# Design review: an antibody Fv against the RimM PRC barrel

The starting design was an antibody Fv set against the PRC barrel domain of ribosome maturation factor RimM from Heliobacterium modesticaldum. All complexes here were modelled, so both contacts and binding outcomes are predictions rather than measurements.

Target: PDSYYHFQLEGLSVFTEAGERLGQIEEILETGSNDVYVVRQASPPGEVLIPALKSVVLKVDLAAGTMTVRLPDGL

Starting design: VH: QVQLVQSGAEVKKPGASVKVSCKGSGYRFIFHILHWVRQAPGQRLEWIGEILPMVSSAYYNQKFKGRVTLTVDISASTAYMELSSLRSEDTAVYYCARAEVRRGGYLAMDVWGQGTLVTVSS VL: DVVMTQSPLSLPVTPGEPASISCRSSQSLVNSKGRNLLNWYLQKPGQSPQLLIYGASYRDSGVPDRFSGSGSGTDFTLKISRVEAEDVGVYYCMQSLQLPRTFGQGTKVEIK

Backbone model:
């Protein structure tokens, strides 16, 4: 899961597989448990936590400035 | 308006199990860490564990590992804490609490459920 | 486990006077980015805990400015500049640097 330095990931736009934009990575937090990306939303305002796990983070495209994540079934 | 609403009080005998629910509303449930914390009468707050619903990853206070299970039902926006092999010292108010990021990268438990009294008596 | 020690455990105060609560941790609470991962919570009589201070010194939204937090590393202080009747309850410090998350014993503030 750590094939990138933190500075490479900060600022990326995070999208779900369905194309919803979740926001922009503000930073990567070491929580003492699972590392998480803090993704800041503009609408509605707020932050969400995206686990830094291979099962969640499907694609990182540094050239496009994007990260694609998988949401769990049952939404 | 963010709310956490817990299931009602329970009376159990030693050796039984209890499952406390915590329903979240007013926020996107899967994107926030949920903690469980208990407080025995006259005692300090004690962290039981935490879960991130998106991946159902739970982390436990080792004191409770083997007796506590944290789960979620994402479609119902509900978290559960099950504590087994109950003893009288497990009598406590059990709280769920949402962790949220504050500016500057600080996680804090900003919204708490109302608490669920679990009484273990013979 | 990181041990959190509060003093005093009981703090009777006269309304309008200041109050000061100490919290010490058995190890530094500074993370890799230099942040102090220490929060303060208040549990008013009959209520769930509520967040007062995060990051040792930052008041949460809606918390009156008579509350202030300070300290770094292993020594932290919560001050109430002028205690009001609504401030009664038990104050807990909590570390969030590592697992398990741990709380202090609590400081019961009461009017006398």
């Amino acid at each position: 899961p750590d094939s990138y330095y933190h500075f490479q990931l900060e600022g990326l736009s995070v999208f779900t597989e369905a194309g919803e934009r979740l926001g922009q990575i503000e930073e990567i937090l070491e929580t003492g448990s699972n590392d998480v990306y803090v993704v800041r939303q503009a609408s509605p305002p707020g932050e969400v936590l995206i686990p830094a796990l291979k099962s969640v983070v499907l694609k990182v495209d540094l050239a496009a400035g994007t990260m694609t994540v998988r949401l769990p079934d049952g939404l | 308006q963010v709310q956490l609403v817990q299931s009602g009080a329970e009376v159990k005998k030693p050796g039984a199990s209890v499952k406390v629910s915590c329903k979240g509303s007013g926020y996107r449930f899967i994107f926030h860490i949920l903690h469980w914390v208990r407080q025995a009468p006259g005692q300090r707050l004690e962290w039981i564990g935490e879960i991130l619903p998106m991946v159902s990853s739970a982390y436990y206070n080792q004191k409770f590992k083997g007796r506590v299970t944290l789960t979620v039902d994402i479609s119902a926006s509900t978290a559960y804490m099950e504590l087994s092999s109950l003893r009288s010292e497990d009598t406590a108010v059990y709280y769920c609490a949402r962790a949220e990021v504050r500016r500057g990268g600080y996680l804090a438990m900003d919204v708490w459920g109302q608490g669920t009294l679990v009484t273990v008596s013979s | 486990d990181v041990v959190m020690t509060q003093s005093p455990l009981s703090l009777p105060v006269t309304p309008g006077e200041p109050a000061s609560i100490s919290c010490r941790s058995s190890q530094s609470l500074v993370n890799s980015k230099g942040r102090n991962l220490l929060n303060w919570y208040l549990q008013k009589p009959g209520q769930s805990p509520q967040l007062l201070i995060y990051g040792a010194s930052y008041r949460d939204s809606g918390v009156p400015d008579r509350f202030s937090g300070s300290g770094s590393g292993t020594d932290f202080t919560l001050k109430i500049s002028r205690v009001e009747a609504e401030d009664v309850g038990v104050y807990y410090c909590m570390q969030s640097l590592q697992l398990p998350r741990t709380f202090g014993q609590g400081t019961k503030v009461e009017i006398k």

Binder residues carry H: (heavy) or L: (light), and target residues have no prefix. Numbering is sequential along each chain.

CDR-H1 and CDR-H2 covered a hydrophobic patch around Val48, Ile50, Pro51 and Leu71. CDR-H3 lay over Leu29, Val38 and Leu49, while the light chain met Glu27 and the Thr31–Ser33 loop.

## Trial 1

The mutations were L:lysine 33 to threonine, L:arginine 35 to lysine, L:leucine 97 to tyrosine and L:arginine 101 to lysine. L:Lys33 and L:Arg35 had formed salt bridges with Glu27; the others lay by Thr31. Predicted binding afterwards was far weaker. Both new lysines preserved their predecessors' bonds, but L:Thr33 lost Glu27 and the Ile28 backbone, a likely cost.

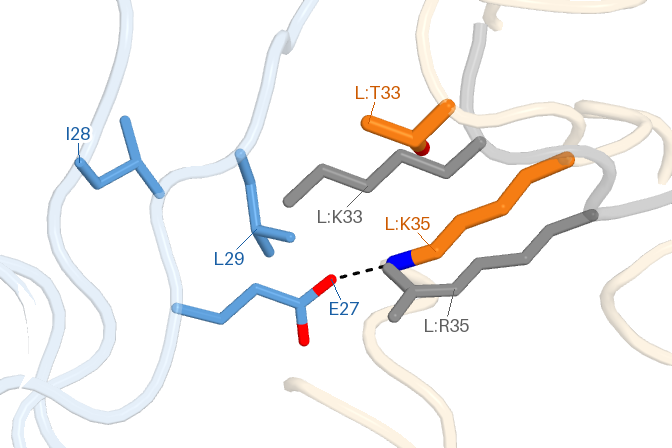
L:arginine 35 to lysine and L:lysine 33 to threonine near Glu27 and Ile28, with old side chains gray, new ones orange and target residues blue. In every panel, a dashed line is a polar contact in that particular model; only those that persist from model to model count as bonds in the text.

## Trial 2

This trial paired H:phenylalanine 31 to aspartate with H:leucine 52 to tryptophan. H:Phe31 had occupied the hydrophobic patch, bonding backbone to backbone with Leu49; H:Leu52 had touched Pro51. The pair made modelled binding weaker. The pose shifted, H:Trp52 met Thr31, Asn34 and Val36, and H:Asp31 disengaged, probably because charge suited the patch poorly.

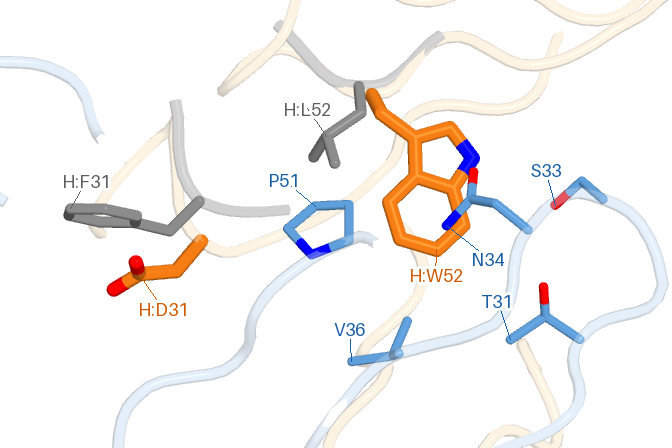
H:phenylalanine 31 to aspartate and H:leucine 52 to tryptophan, with Thr31, Asn34 and Pro51, the old binder overlaid on the new pose.

## Trial 3

H:phenylalanine 31 to leucine, H:valine 55 to isoleucine and L:arginine 101 to tryptophan replaced contacts with the patch, Pro51 and Leu53, and the Thr31 backbone, respectively. Predicted target engagement was greatly reduced relative to the running best. No reliable pose emerged to explain why.

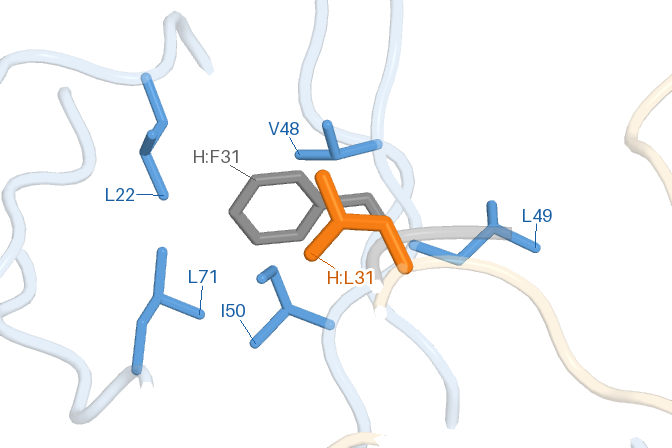
H:phenylalanine 31 to leucine near Val48, Ile50 and Leu71.

## Trial 4

The mutations were H:leucine 52 to isoleucine, H:proline 53 to valine and H:glutamate 100 to arginine. H:Leu52 had touched Pro51, H:Pro53 had lacked a steady partner, and H:Glu100 had faced Glu47. Under this variant, interaction was predicted to be favoured, making it the running best. H:Ile52 met Asn34, H:Val53 stayed free, and H:Arg100 formed a salt bridge with Glu47. Turning repulsion into attraction plausibly helped, despite nearby Arg40.

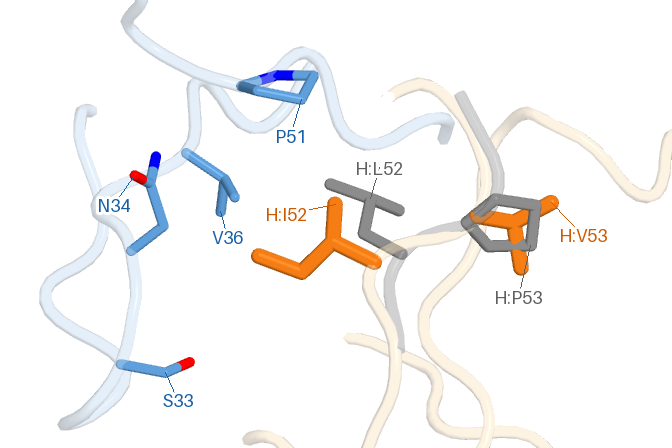
H:leucine 52 to isoleucine and H:proline 53 to valine near Asn34 and Pro51.

## Trial 5

H:isoleucine 52 to phenylalanine, H:glycine 105 to alanine and H:leucine 107 to histidine altered residues that had touched Asn34, grazed Glu27 and touched Thr31, respectively. Their computed effect was to reduce binding. H:Phe52 and H:His107 engaged Thr31, but the pose shifted and H:Phe31 lost Leu22 and Val48. As in trial 2, aromatic bulk at H:52 may have displaced the binder.

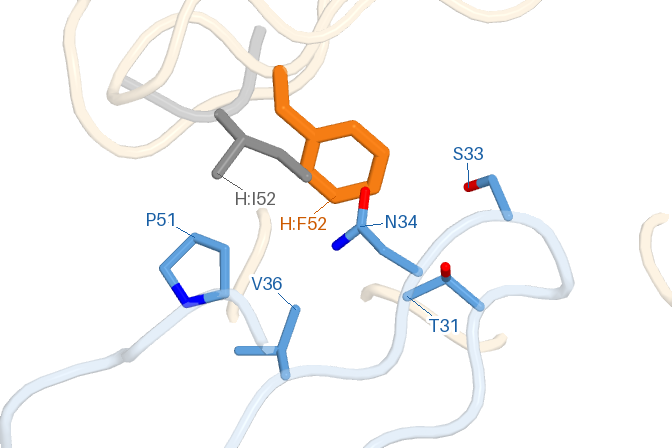
H:isoleucine 52 to phenylalanine near Thr31 and Asn34.

## Trial 6

H:isoleucine 30 to glycine accompanied L:leucine 99 to tyrosine. H:Ile30 had rested against Leu71 and Leu75, and L:Leu99 against Gly32 and Ser33. Predicted binding afterwards was stronger, and both were carried forward. H:Gly30 only grazed Leu75, while L:Tyr99 covered Thr31 and Gly32 and hydrogen-bonded to the Gly32 backbone. A ring bearing a hydroxyl probably suited this loop.

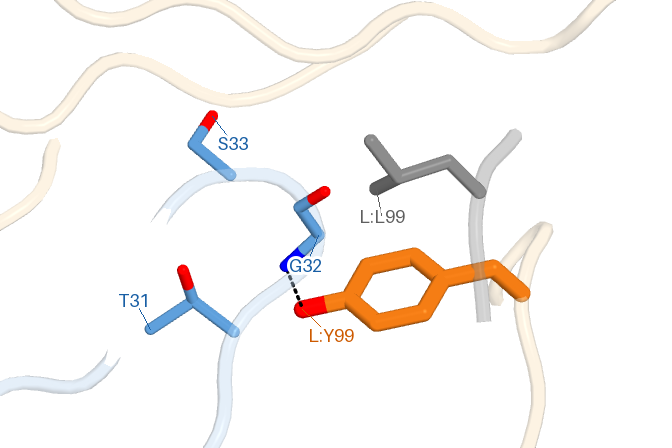
L:leucine 99 to tyrosine near Thr31, Gly32 and Ser33.

## Trial 7

The mutations were H:isoleucine 52 to threonine, H:arginine 100 to threonine, H:valine 101 to isoleucine and L:lysine 33 to asparagine. The old residues' partners had included Val36, Glu47, Leu49 and Glu27, respectively. The set made modelled binding far weaker. H:Ile101 retained its packing but lost backbone hydrogen bonds, and H:Thr52 only skimmed Pro51. Losing salt bridges to both Glu47 and Glu27 probably contributed.

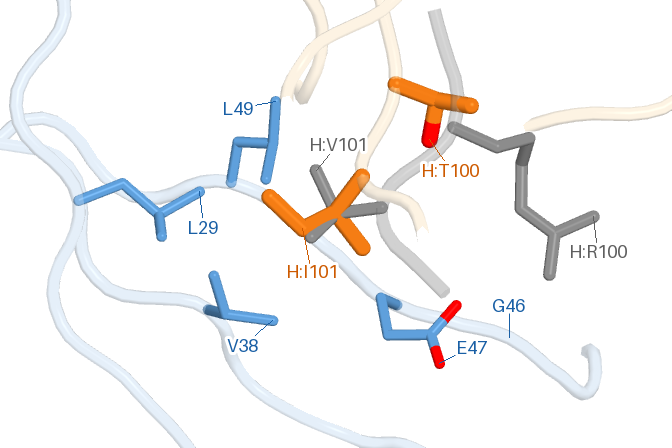
H:valine 101 to isoleucine and H:arginine 100 to threonine near Val38, Glu47 and Leu49.

## Trial 8

This trial combined H:glutamate 50 to lysine, H:methionine 54 to tyrosine and H:alanine 58 to histidine. H:Glu50 had bonded to Gly32, H:Met54 had covered Pro51, Leu71, Pro72 and Leu75, and H:Ala58 had grazed Ser33. Predicted engagement fell far below the running best. H:Lys50 bonded to Ser33 and H:Tyr54 reached Val48 and Ile50, but H:Arg28 lost its Glu20 salt bridge. Charge reversal or added bulk may have disturbed the fit.

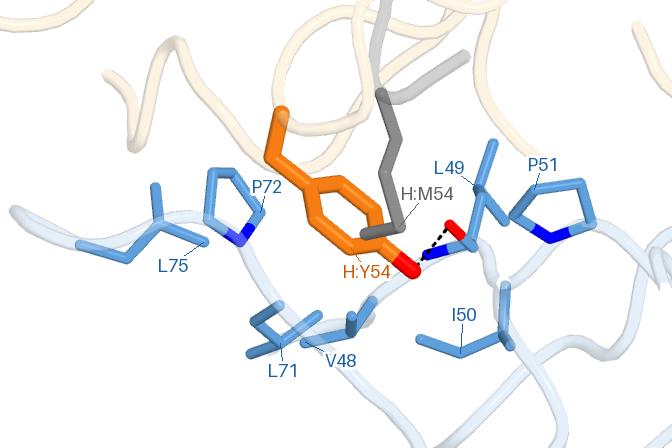
H:methionine 54 to tyrosine near Ile50, Pro51 and Leu71.

## Trial 9

The mutations were H:phenylalanine 31 to leucine, H:arginine 102 to phenylalanine and H:arginine 103 to valine. H:Phe31 had filled the patch, H:Arg102 had grazed Glu26 and Arg40, and H:Arg103 had paired with Glu26. Interaction was predicted to be essentially unaffected, so the running best stood. H:Leu31 kept Val48 and Leu71. New backbone hydrogen bonds to Arg40 and Glu26 perhaps offset the lost salt bridge.

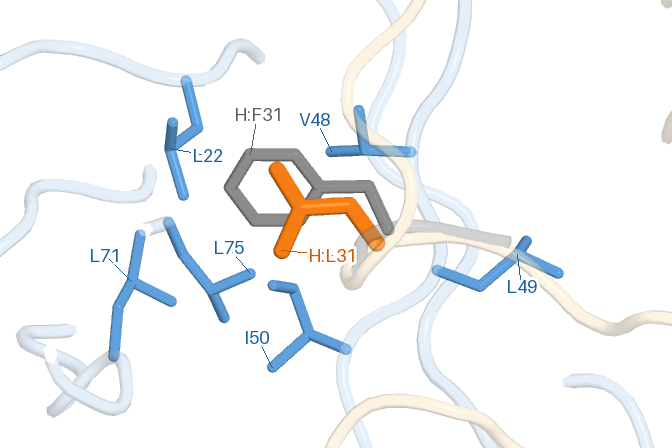
H:phenylalanine 31 to leucine near Leu22, Val48 and Leu71.

## Trial 10

H:phenylalanine 31 to leucine and H:arginine 102 to phenylalanine returned, alongside H:valine 55 to isoleucine and H:alanine 99 to leucine. H:Val55 had touched Pro51 and Leu53; H:Ala99 had lacked steady contact. The variant improved predicted binding and became the running best. H:Ile55 added Asn34, and H:Leu99 brushed Leu29, Glu47 and Leu49. Fuller packing, with H:Arg103 retained, might explain the difference from trial 9.

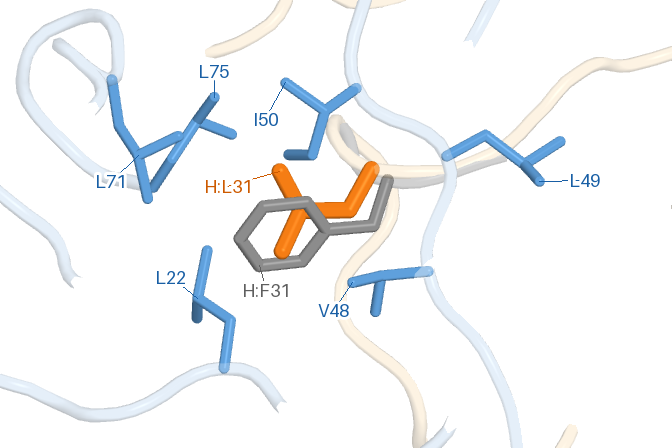
H:phenylalanine 31 to leucine near Val48, Leu49 and Leu71.

## Trial 11

H:glycine 30 to methionine and H:arginine 100 to valine replaced a glancing Leu75 contact and the Glu47 salt bridge. Computed binding afterwards was about the same, and neither was kept. H:Met30 lay against Leu71 and Pro72, possibly compensating for H:Val100 scarcely reaching Glu47.

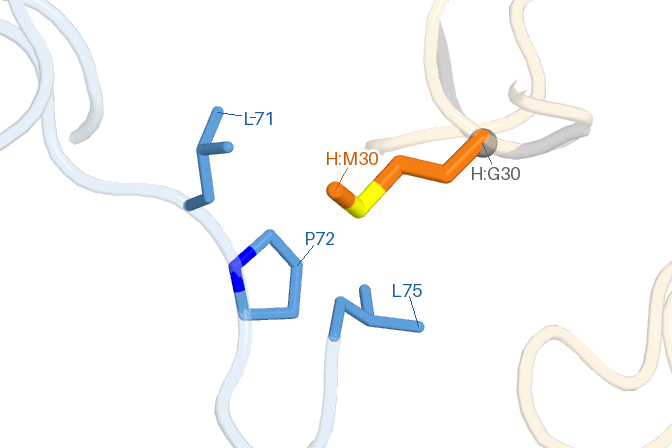
H:glycine 30 to methionine near Leu71, Pro72 and Leu75.

## Trial 12

H:isoleucine 33 to valine and H:valine 101 to isoleucine changed residues that had both touched Leu49. They made predicted binding little different and were not retained. Both still met Leu49, and H:Ile101 added Leu29 with its backbone bonds intact, suggesting tolerance for small aliphatic changes.

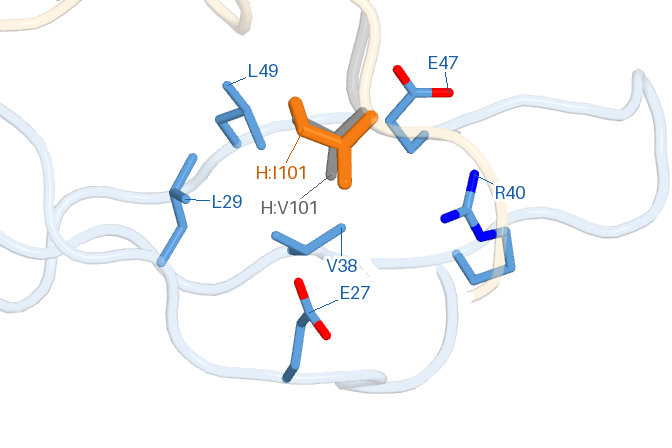
H:valine 101 to isoleucine near Leu29, Val38 and Leu49.

## Trial 13

H:leucine 31 to alanine accompanied H:leucine 107 to isoleucine. H:Leu31 had contacted Val48 and Leu71, and H:Leu107 had contacted Leu29. Modelled engagement was reduced relative to the running best. H:Ile107 kept Leu29, whereas H:Ala31 held Val48 and the Leu49 backbone but lost Leu71, suggesting alanine was too short.

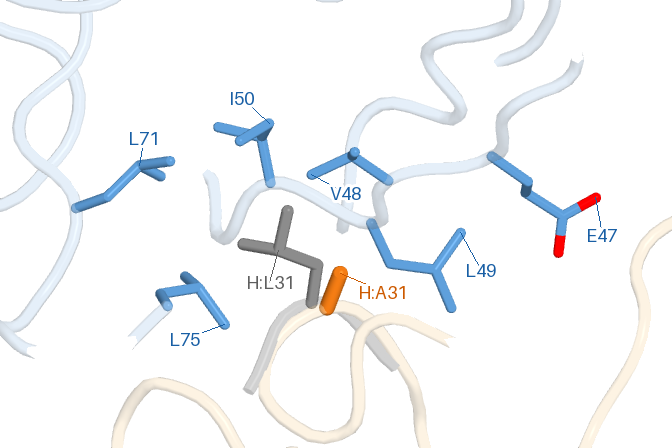
H:leucine 31 to alanine near Val48 and Leu71.

## Trial 14

H:leucine 31 to phenylalanine and H:isoleucine 55 to valine reverted residues lying on the patch and on Asn34, Pro51 and Leu53. Interaction was predicted to be largely unaffected, and the running best stayed. H:Phe31 regained Leu22 and Ile50, while H:Val55 lost Asn34. Trial 10's gain therefore more likely involved H:Leu99 or H:Phe102, though their faint contacts hardly explained it.

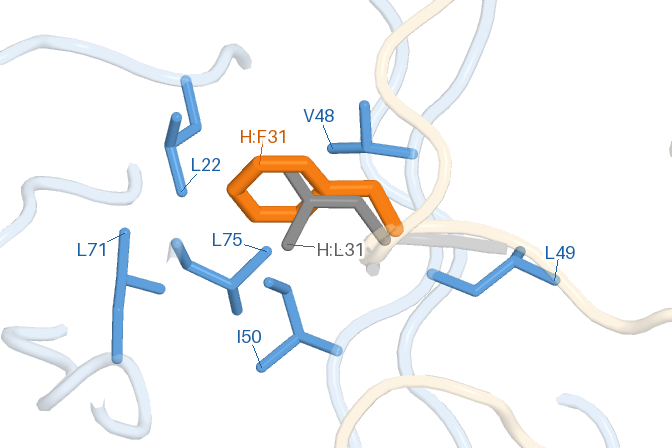
H:leucine 31 to phenylalanine near Leu22, Ile50 and Leu71.

## Trial 15

H:leucine 31 to isoleucine, H:arginine 100 to tyrosine and H:glycine 105 to alanine changed partners of the patch, Glu47 and Glu27, respectively. Their predicted effect was to reduce binding sharply. H:Ile31 lost Leu71, H:Tyr100 touched Glu47 without charge pairing, and H:Ala105 lost the backbone bond to Glu27. These losses probably compounded.

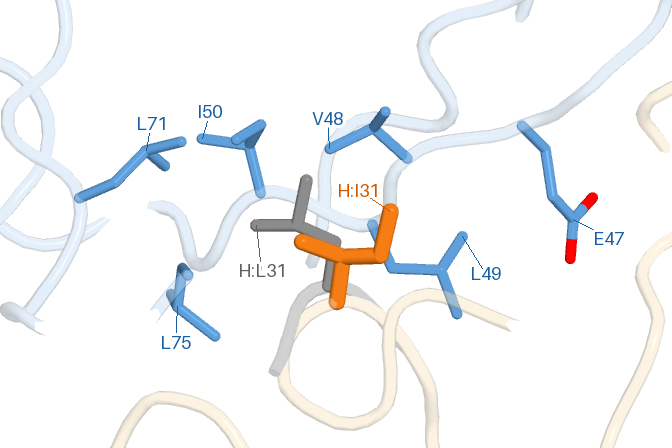
H:leucine 31 to isoleucine near Val48 and Leu71.

## Trial 16

The mutations were L:valine 30 to isoleucine, L:asparagine 31 to aspartate, L:tyrosine 58 to asparagine and L:aspartate 60 to alanine. None of these positions had steadily touched the target. Predicted binding afterwards was about the same, leaving the running best unchanged. The replacements also stayed clear, presumably explaining the tolerance.

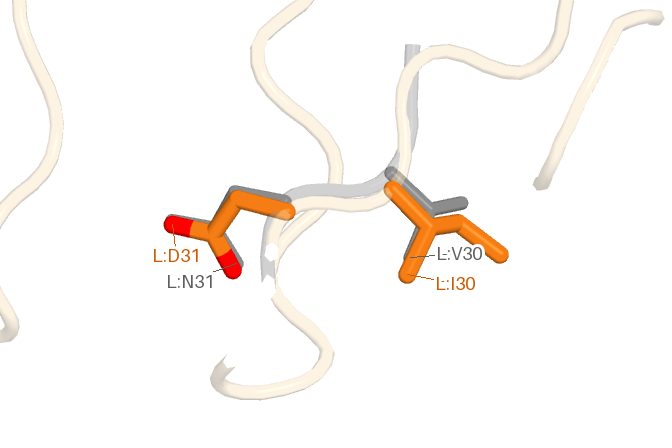
L:valine 30 to isoleucine and L:asparagine 31 to aspartate, with no target residue close enough to draw.

## Trial 17

This trial combined H:methionine 54 to glutamate, H:arginine 100 to phenylalanine and H:phenylalanine 102 to arginine. H:Met54 had covered Pro51, Val56, Pro72 and Leu75, H:Arg100 had paired with Glu47, and H:Phe102 had grazed Glu26 and Arg40. The set made modelled binding weaker. H:Glu54 lost Val56 and Leu75, and H:Phe100 scarcely met Glu47. Charge on a nonpolar surface and the missing salt bridge were plausible causes.

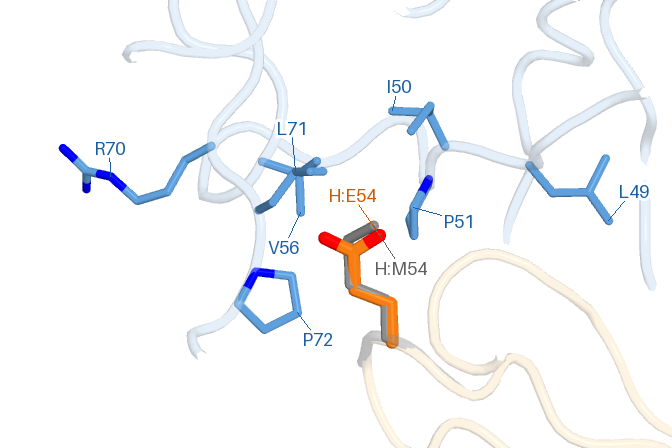
H:methionine 54 to glutamate near Pro51, Val56 and Pro72.

## What the target favoured

The best design came from trial 10 and included the mutations of trials 4 and 6. It was predicted to bind far better than the start, through a confidently modelled interface.

Final design: VH: QVQLVQSGAEVKKPGASVKVSCKGSGYRFGLHILHWVRQAPGQRLEWIGEIIVMISSAYYNQKFKGRVTLTVDISASTAYMELSSLRSEDTAVYYCARLRVFRGGYLAMDVWGQGTLVTVSS VL: DVVMTQSPLSLPVTPGEPASISCRSSQSLVNSKGRNLLNWYLQKPGQSPQLLIYGASYRDSGVPDRFSGSGSGTDFTLKISRVEAEDVGVYYCMQSLQYPRTFGQGTKVEIK

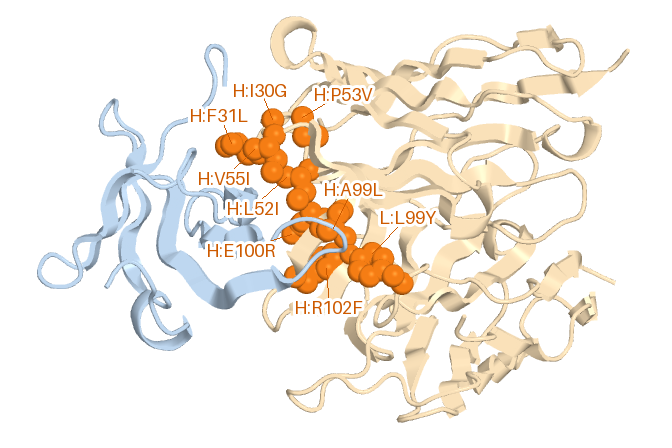
The final complex, with the target pale blue, the binder pale orange and side chains differing from the start as orange spheres.

Mutations always came in groups, so individual preferences remain inferences. On the hydrophobic surface, the predictions favoured leucine or phenylalanine at H:31, reaching Val48 and Leu71 while pairing with the Leu49 backbone. Methionine suited H:54, and either valine or isoleucine served at H:33, H:55 and H:101. Along Thr31–Val36, they favoured isoleucine at H:52 and tyrosine at L:99.

The acidic residues suited positive partners: L:Lys33 for Glu27 and H:Arg100 for Glu47, although valine at H:100 was tolerated alongside H:Met30.

Designs predicted to bind more weakly carried acidic residues at H:31 or H:54, side chains at H:31 that missed Leu71, aromatics at H:52 or H:100, or neutral replacements for L:Lys33. The predictions also argued against combining H:Lys50, H:Tyr54 and H:His58, and against L:Trp101, the only mutation from trial 3 absent from the final design.